Researcher: The target is a GCN5 family acetyltransferase from Streptomyces.

Target sequence: MHLDPMVFRFTASGPSADTAFTRHAAEDGDRPADPFARRADLTKVGRVTVVRDRSALGPVIAGYFNASAPSSVPYGAALDEDDADWLADRLIEEDAPCVRSGGAGALLLKPTGAEPTWLFFGWSTPRG

Starting nanobody, numbered sequentially along the chain: QVQLQESGGGLVQAGGSLRLSCAASGNIFSSSPMGWYRQAPGKEREFVAGITGGGITVYADSVKGRFTISRDNAKNTVYLQMNSLKPEDTAVYYCAVPASRSRYPPSNNIYWGQGTQVTVSS

The predicted pose of the binder on its target:
């Protein structure tokens, strides 16, 4: 039986997006699968892309305010979690390159601790 | 129940400045996006400026470079500094705040203030 892809979204900390994702995926993999409350299979994510071009955030903000996109959204800057959530939602909805074909997008969040914190998002098949 | 209190409107000559304030009280989340809209007589309400909880700003083309939006998250207050005012800026200015963190479009459950009049004489 083919199961449709499902959205994942989570935060994780690590010195790089790859390390943070890998740590979280390992921790998630240690938890048992539940066929009646499925989670996305993070082992099927083959690529993590740090999203530095925030131009997609402009249309999200503009749509919220029914306005023109902002003229300057800092390239690669750490984002407030709410802003990052809005951008992630848009990128998932439009099936952006960062989440296509087994990819995960990563957005750097404003620091809350010693290590960088990242918002990860994308699509994957449900766990088993 | 959210209440929005706009202030700072008035009469000013063209080229002058005004600073509007909007304080939000009640059941509002502390990082809520906040925005300013305006409505001139006989026209539809139009967007002026907005600011996200994270401080990202957006402006209508007609005010870009002249108006500056800012916020104080601790007070749930947004400000609009209006410089180089033109007669075309004459309108009732409204503050707006969404009721929740819902995904866009934000049209559902928006709270509006009662407005403050800005009149720019030539």
């Amino acid at each position: 039986m083919h199961l449709d892809p499902m959205v994942f979204r989570f935060t994780a900390s690590g010195p790089s997006a790859d390390t943070a994702f890998t740590r979280h995926a390992a921790e998630d993999g240690d938890r048992p699968a539940d066929p009646f409350a499925r989670r996305a299979d993070l082992t099927k994510v083959g690529r993590v892309t740090v999203v530095r071009d925030r131009s997609a955030l402009g249309p999200v903000i503009a749509g919220y305010f029914n306005a023109s996109a902002p003229s300057s959204v800092p390239y690669g800057a750490a984002l407030d979690e709410d802003d990052a959530d809005w951008l992630a939602d848009r990128l998932i909805e439009e099936d952006a390159p960062c989440v296509r074909s087994g990819g995960a997008g990563a957005l750097l969040l404003k620091p809350t601790g010693a290590e960088p914190t990242w918002l990860f998002f994308g699509w994957s098949t449900p766990r088993g | 129940q959210v209440q929005l209190q706009e202030s700072g409107g008035g009469l000013v000559q063209a080229g002058g400045s005004l600073r509007l304030s909007c304080a939000a009280s009640g059941n509002i989340f502390s990082s809520s996006p906040m925005g300013w809209y305006r409505q001139a007589p006989g026209k539809e309400r139009e967007f002026v400026a907005g600011i996200t909880g994270g401080g990202i700003t957006v402006y209508a083309d007609s005010v870009k470079g002249r108006f500056t939006i800012s916020r104080d998250n601790a007070k749930n207050t947004v400000y609009l500094q209006m410089n180089s005012l033109k007669p075309e800026d004459t309108a009732v200015y409204y503050c707006a705040v969404p009721a929740s963190r819902s995904r866009y479009p934000p049209s559902n459950n928006i709270y509006w203030g009662q407005g403050t009049q800005v009149t720019v004489s030539s």

Modeller: All structures and effects here come from computational prediction, and none has been confirmed by experiment.

Researcher: How does the mutant S31L+G54S+V58A fare?

Modeller: It ranks worse than the start. In the binder, S31 in CDR1 hydrogen-bonds to target D82, which leucine's side chain cannot do. In CDR2, G54 grazes the target, and V58 rests against target I61, F65 and P70, where alanine offers less nonpolar surface. The mutant cannot be placed reliably, and no single edit can be blamed.

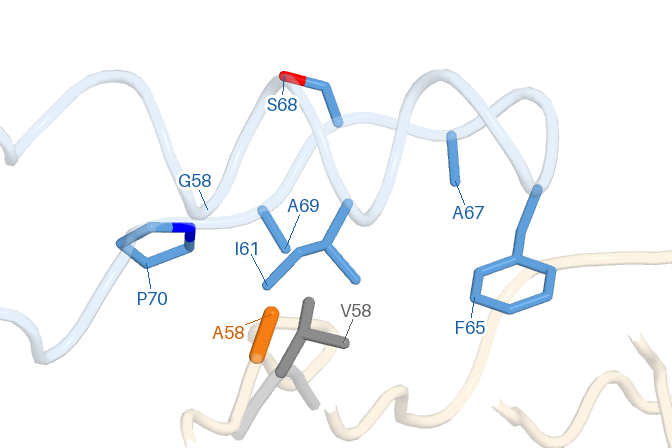
V58A near target I61, F65 and P70, with the old side chain gray, the new one orange and target residues blue. These views use one predicted model apiece and draw its polar contacts as dashes; the text goes by what most predictions agree on, which may be fewer bonds.

Researcher: What about Y104I, in CDR3?

Modeller: It is predicted to be neutral, so the start stays. The tyrosine lies against target R90, while isoleucine finds no lasting partner, suggesting that this contact contributes little.

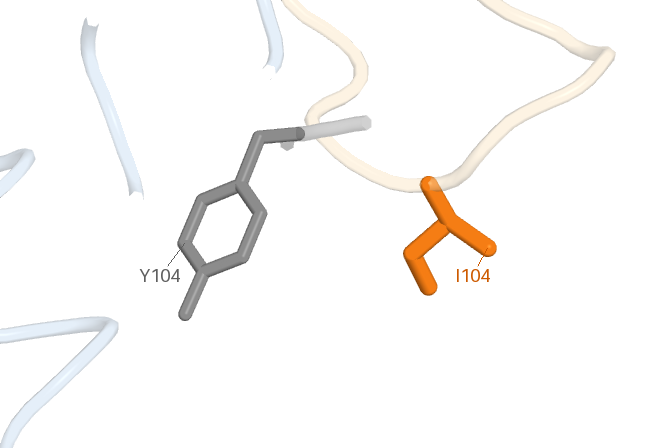
Y104I, with the old binder overlaid on the new pose and no target residue near enough to draw.

Researcher: And P33E, in CDR1?

Modeller: It ranks about the same and is not kept. Proline sits against an aromatic patch, target Y64, F65 and W86. With glutamate the binder shifts, and this residue meets target G58, V60 and I61, hydrogen-bonding to the V60 backbone. Binder Y37 also moves its hydrogen bond from the F65 backbone to V60. The tie therefore reflects a different pose and does not show that the patch accepts charge.

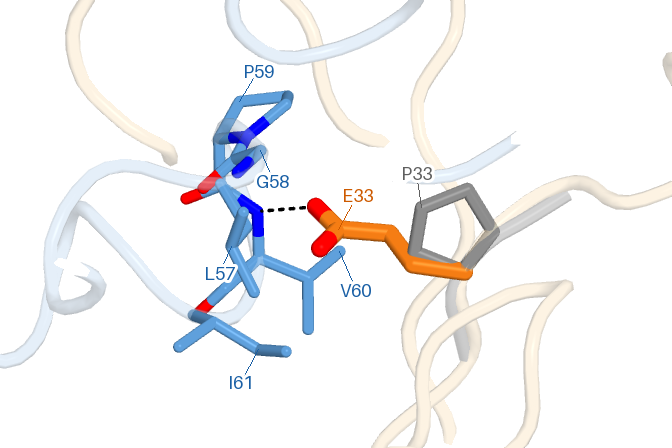
P33E near target G58, V60 and I61, with the old binder overlaid on the new pose.

Researcher: What does G35L+I56Q+P106K do?

Modeller: Predicted affinity decreases, and the pose becomes uncertain. Binder G35 and P106 only brush target F65 and G63, respectively, while I56 in CDR2 leans on target I61. Leucine may crowd F65, or glutamine may weaken a hydrophobic contact, but the effects are not separable.

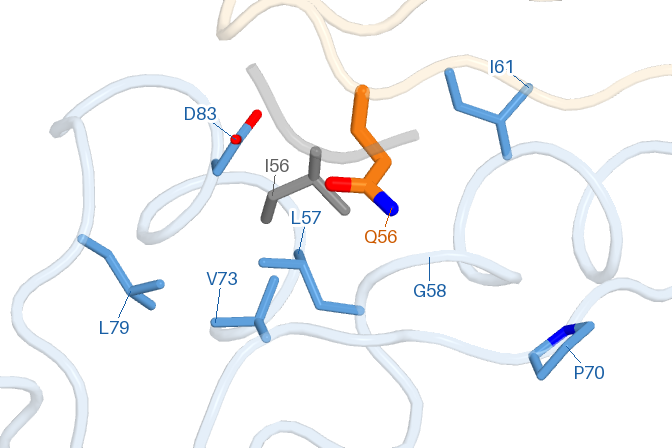
I56Q beside target L57, I61, V73 and D83.

Researcher: How about P33L+G53N?

Modeller: It ranks far better and becomes the best design so far. Leucine keeps proline's three aromatic partners and may fill the space between them more fully. In CDR2, position 53 trades a faint contact with target D83 for one with D82. Binder V58 gains target G58, although the S31–D82 hydrogen bond and Y104–R90 contact disappear. The credit belongs to the pair.

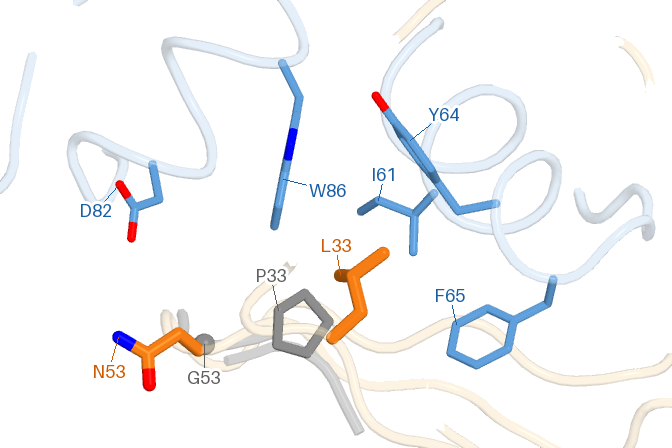
P33L+G53N with target I61, Y64, F65, D82 and W86.

Researcher: From there, what about N53H+I56R?

Modeller: It is far inferior by the score, with no dependable pose. Binder N53 makes little contact, but I56 nestles against target I61, V73 and D83. Despite that aspartate, a long, charged arginine probably suits the partly hydrophobic site poorly, though histidine could also contribute.

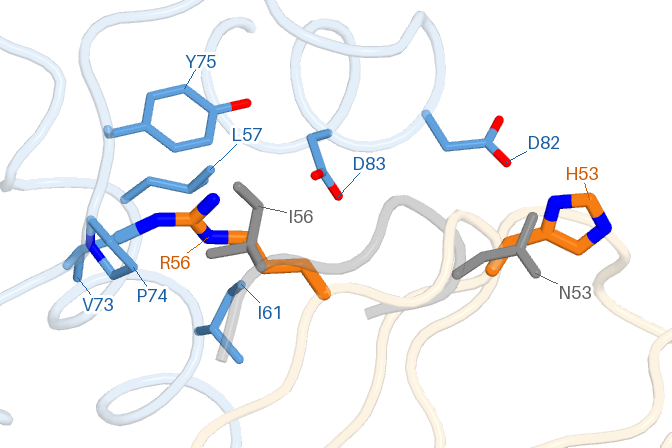
N53H+I56R near target I61, V73, D82 and D83.

Researcher: And G54N+R103H+N108Y?

Modeller: That ranks far worse, and its placement is unresolved. Binder G54 skims target D80, D83 and K110. In CDR3, R103 lies against target Y64 and forms a salt bridge with D89, despite the like charge of target R9 nearby. Binder N108 hydrogen-bonds with target Y64 and N66. Shorter, mostly neutral histidine would probably lose the salt bridge, and the other edits add bulk.

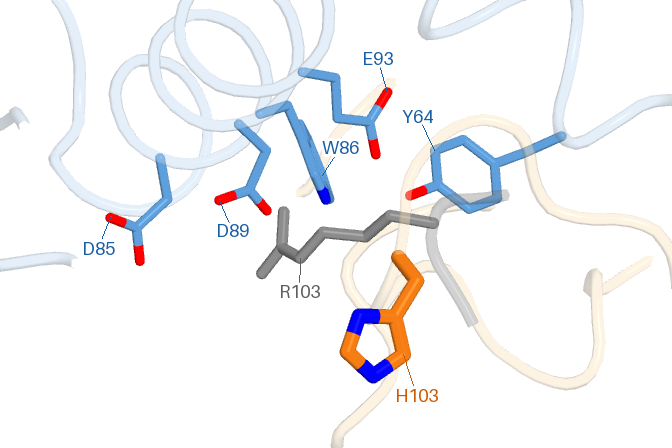
R103H overlaid on the earlier pose, near target Y64, D85, W86 and D89.

Researcher: What happens with L33P+T52S?

Modeller: Predicted affinity increases, making this the best design so far, with T52S+G53N relative to the start. Proline retains the aromatic contacts. In CDR2, serine keeps threonine's hydrogen bond to target D83 and its contacts with I61 and W86, so the methyl group seems dispensable. Binder S31 regains its bond to target D82, and V58 reaches target A62. Neither edit is isolated.

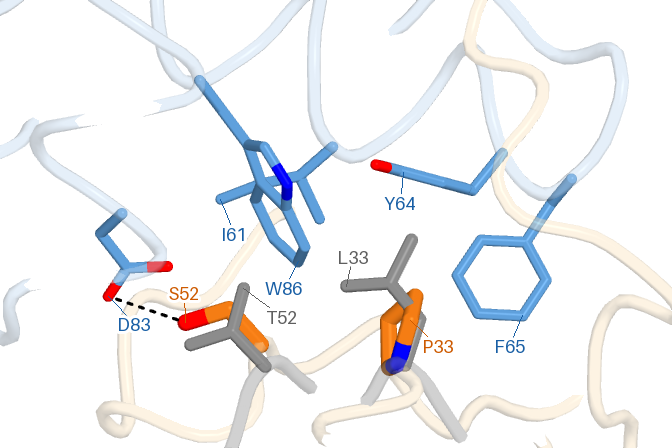
L33P+T52S with target I61, Y64, F65, D83 and W86.

Researcher: What about G35D alone?

Modeller: It is predicted to be strongly deleterious, leaving no trustworthy pose. The binder's glycine just reaches target F65. Aspartate would probably force both bulk and a poorly solvated charge against that ring.

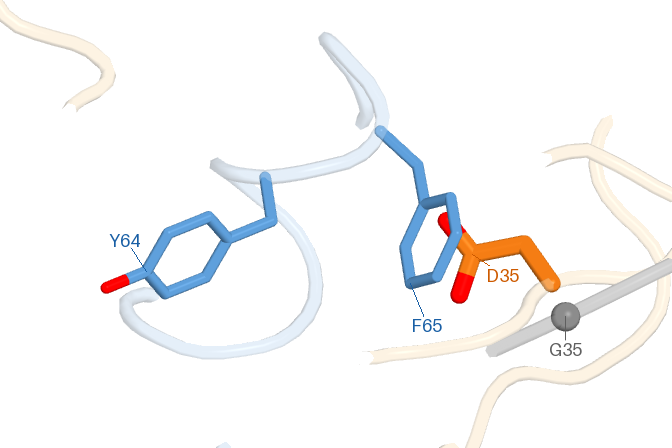
G35D overlaid on the earlier pose, beside target Y64 and F65.

Researcher: How does G54Y+S102Y compare?

Modeller: It ranks far worse, again without a clear placement. Binder G54 now makes a backbone hydrogen bond to target K110, and S102 in CDR3 lightly contacts target G63 and Y64. Either large ring could disturb its loop's fit.

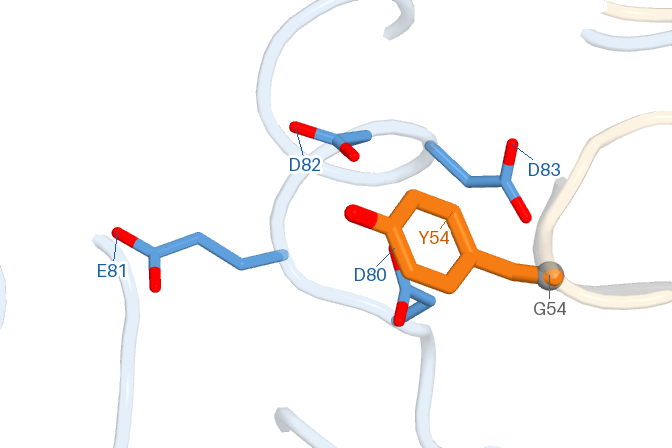
G54Y overlaid on the earlier pose, near target D80, E81, D82 and D83.

Researcher: And P33N?

Modeller: Predicted affinity decreases sharply. Asparagine keeps target F65 and W86 but loses Y64. The binder shifts, separating its S31 from target D82 and its A96 from F65. A polar amide seems a poor match for the aromatic patch.

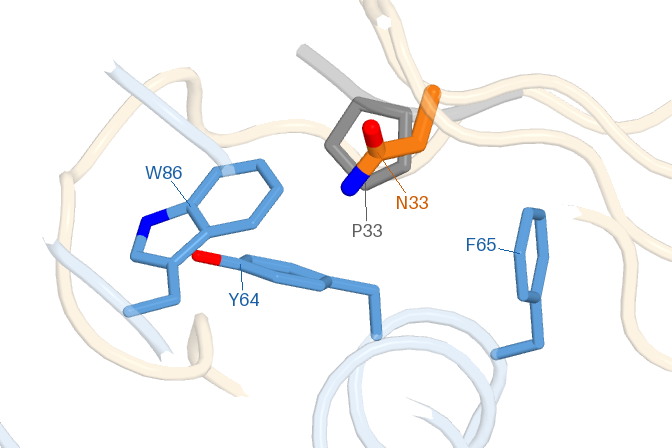
P33N beside target Y64, F65 and W86.

Researcher: What does I56R+R101T+Y104I give?

Modeller: It is far inferior by the score and has no settled pose. Binder I56 contacts target I61, V73 and D83, R101 only grazes target Y64, and Y104 now hydrogen-bonds to target E93, which isoleucine's side chain cannot do. Both mutants containing I56R fare badly, making it a suspect, though it never appears alone.

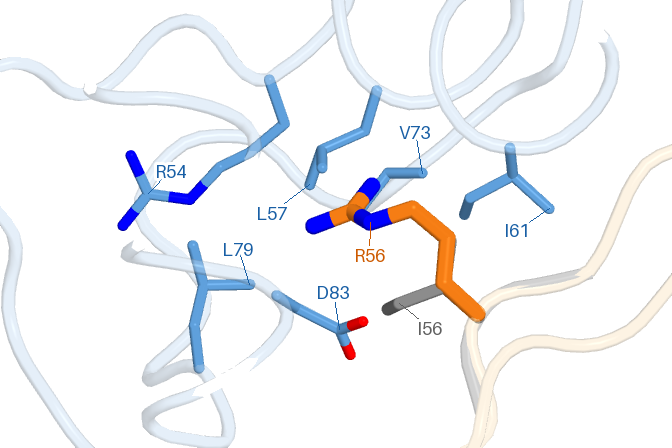
I56R overlaid on the earlier pose, near target L57, I61, V73 and D83.

Researcher: How about G50S+P106I?

Modeller: It ranks far worse, with the pose in doubt. Binder G50 in CDR2 brushes target F65, and P106 in CDR3 brushes target N66. Such slight contacts explain little, though serine might crowd the ring, or losing proline might loosen the loop.

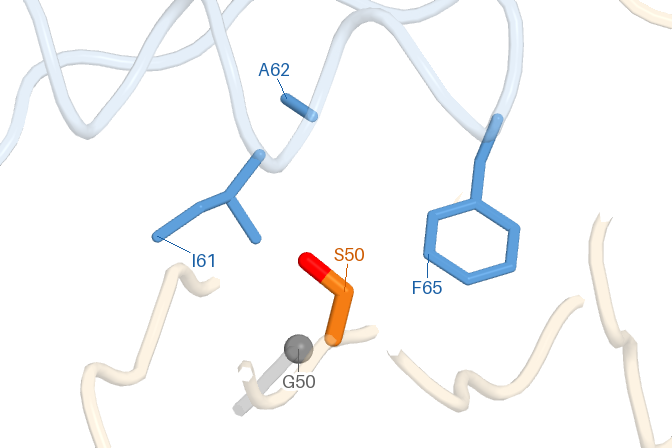
G50S near target I61, A62 and F65.

Researcher: And P33L+S102P+Y104N?

Modeller: It is predicted to be beneficial and becomes the best design so far. Leucine adds target I61 to the three aromatic contacts. Position 102 goes from grazing target G63 and Y64 to resting on D85 and W86, and proline may stiffen CDR3. Asparagine 104 gives up target E93 without finding a steady replacement. Elsewhere, binder N53 and G54 gain hydrogen bonds to target D80 and D83, respectively, while N108 loses its bond to N66. The gain cannot be divided among the edits.

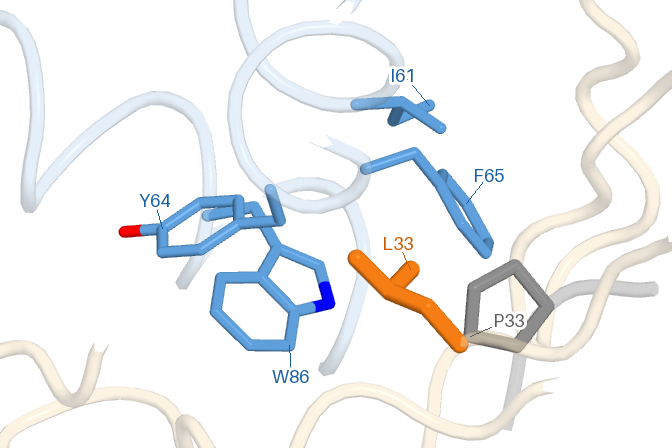
P33L against target I61, Y64, F65 and W86.

Researcher: What about N53G?

Modeller: It ranks better and is now the best design so far. Asparagine's hydrogen bonds to target D80 and D82 give way to a faint glycine contact with D83. However, the binder's S31 backbone gains a hydrogen bond to target W86, and R103 gains a salt bridge with target E81. Glycine may let the binder seat more favorably in this background, outweighing the lost bonds.

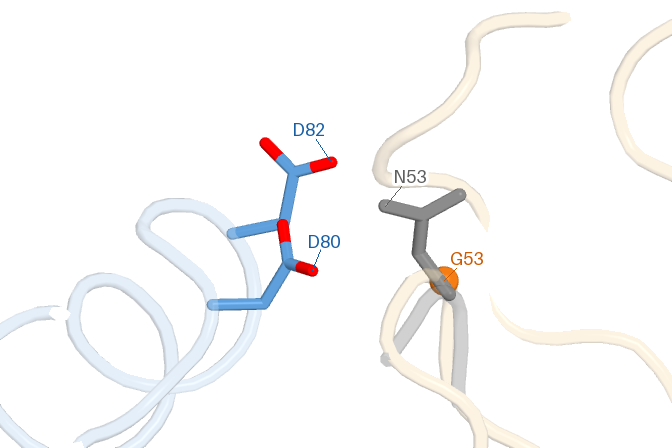
N53G near target D80 and D82.

Researcher: And L33P+S100E?

Modeller: It is predicted to be strongly deleterious and is dropped. Position 33 loses target I61 and Y64, keeping F65 and W86. In CDR3, S100 fits against target Y64 and W86, whereas glutamate holds no stable contact. Binder P102 also trades target D85 for Y64. Since proline 33 serves well earlier, I suspect the larger, negative glutamate beside an acidic helix, but the pair leaves that open.

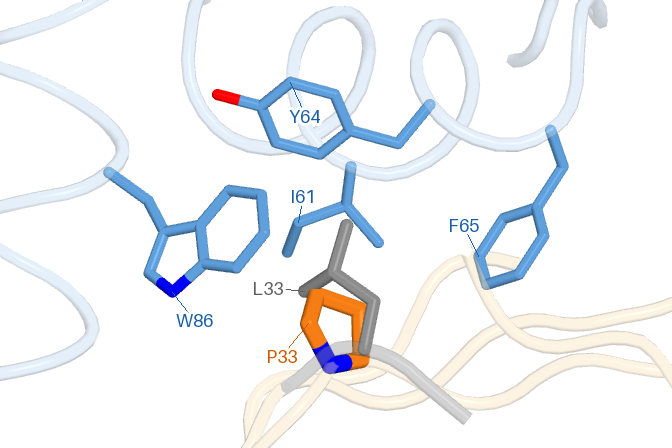
L33P beside target I61, Y64, F65 and W86.

Researcher: Which design is best overall?

Modeller: The one with P33L+T52S+S102P+Y104N, which ranks far better than the start and has a confidently predicted interface.

Final sequence: QVQLQESGGGLVQAGGSLRLSCAASGNIFSSSLMGWYRQAPGKEREFVAGISGGGITVYADSVKGRFTISRDNAKNTVYLQMNSLKPEDTAVYYCAVPASRPRNPPSNNIYWGQGTQVTVSS

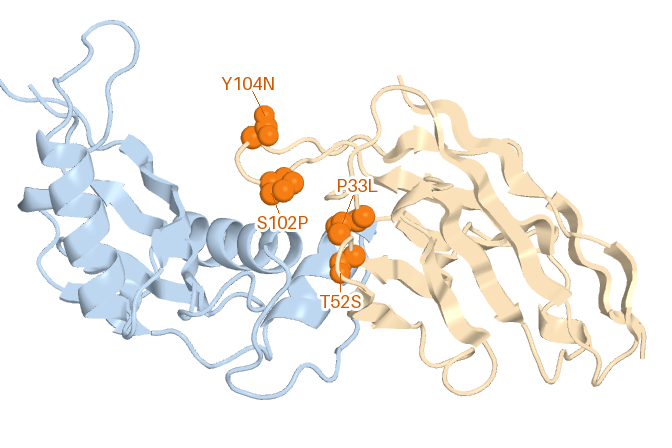
The final complex, with the target pale blue, the binder pale orange and side chains that differ from the start as orange spheres.

Researcher: What does this target want from a binder?

Modeller: The predictions favor nonpolar cover for target I61, Y64, F65 and W86. At binder position 33 that means leucine or proline, supported by I56, V58, P98 and framework F47. Framework Y37 adds a hydrogen bond to the F65 backbone, and compact S100 and P102 fit against W86.

Along the target's acidic stretch, the favored design uses small hydroxyl side chains, S30 for D82 and S52 for D83, and a positive R103 for E81 and D85. It keeps glycine at 35, 50, 53 and 54, while position 104 appears not to need a contact.

The clearest things to avoid are aspartate at 35 and asparagine at 33. With less certainty, because those edits come in combinations, the predictions also disfavor polar or charged residues at 56, side chains at 50 and 54, and glutamate at 100.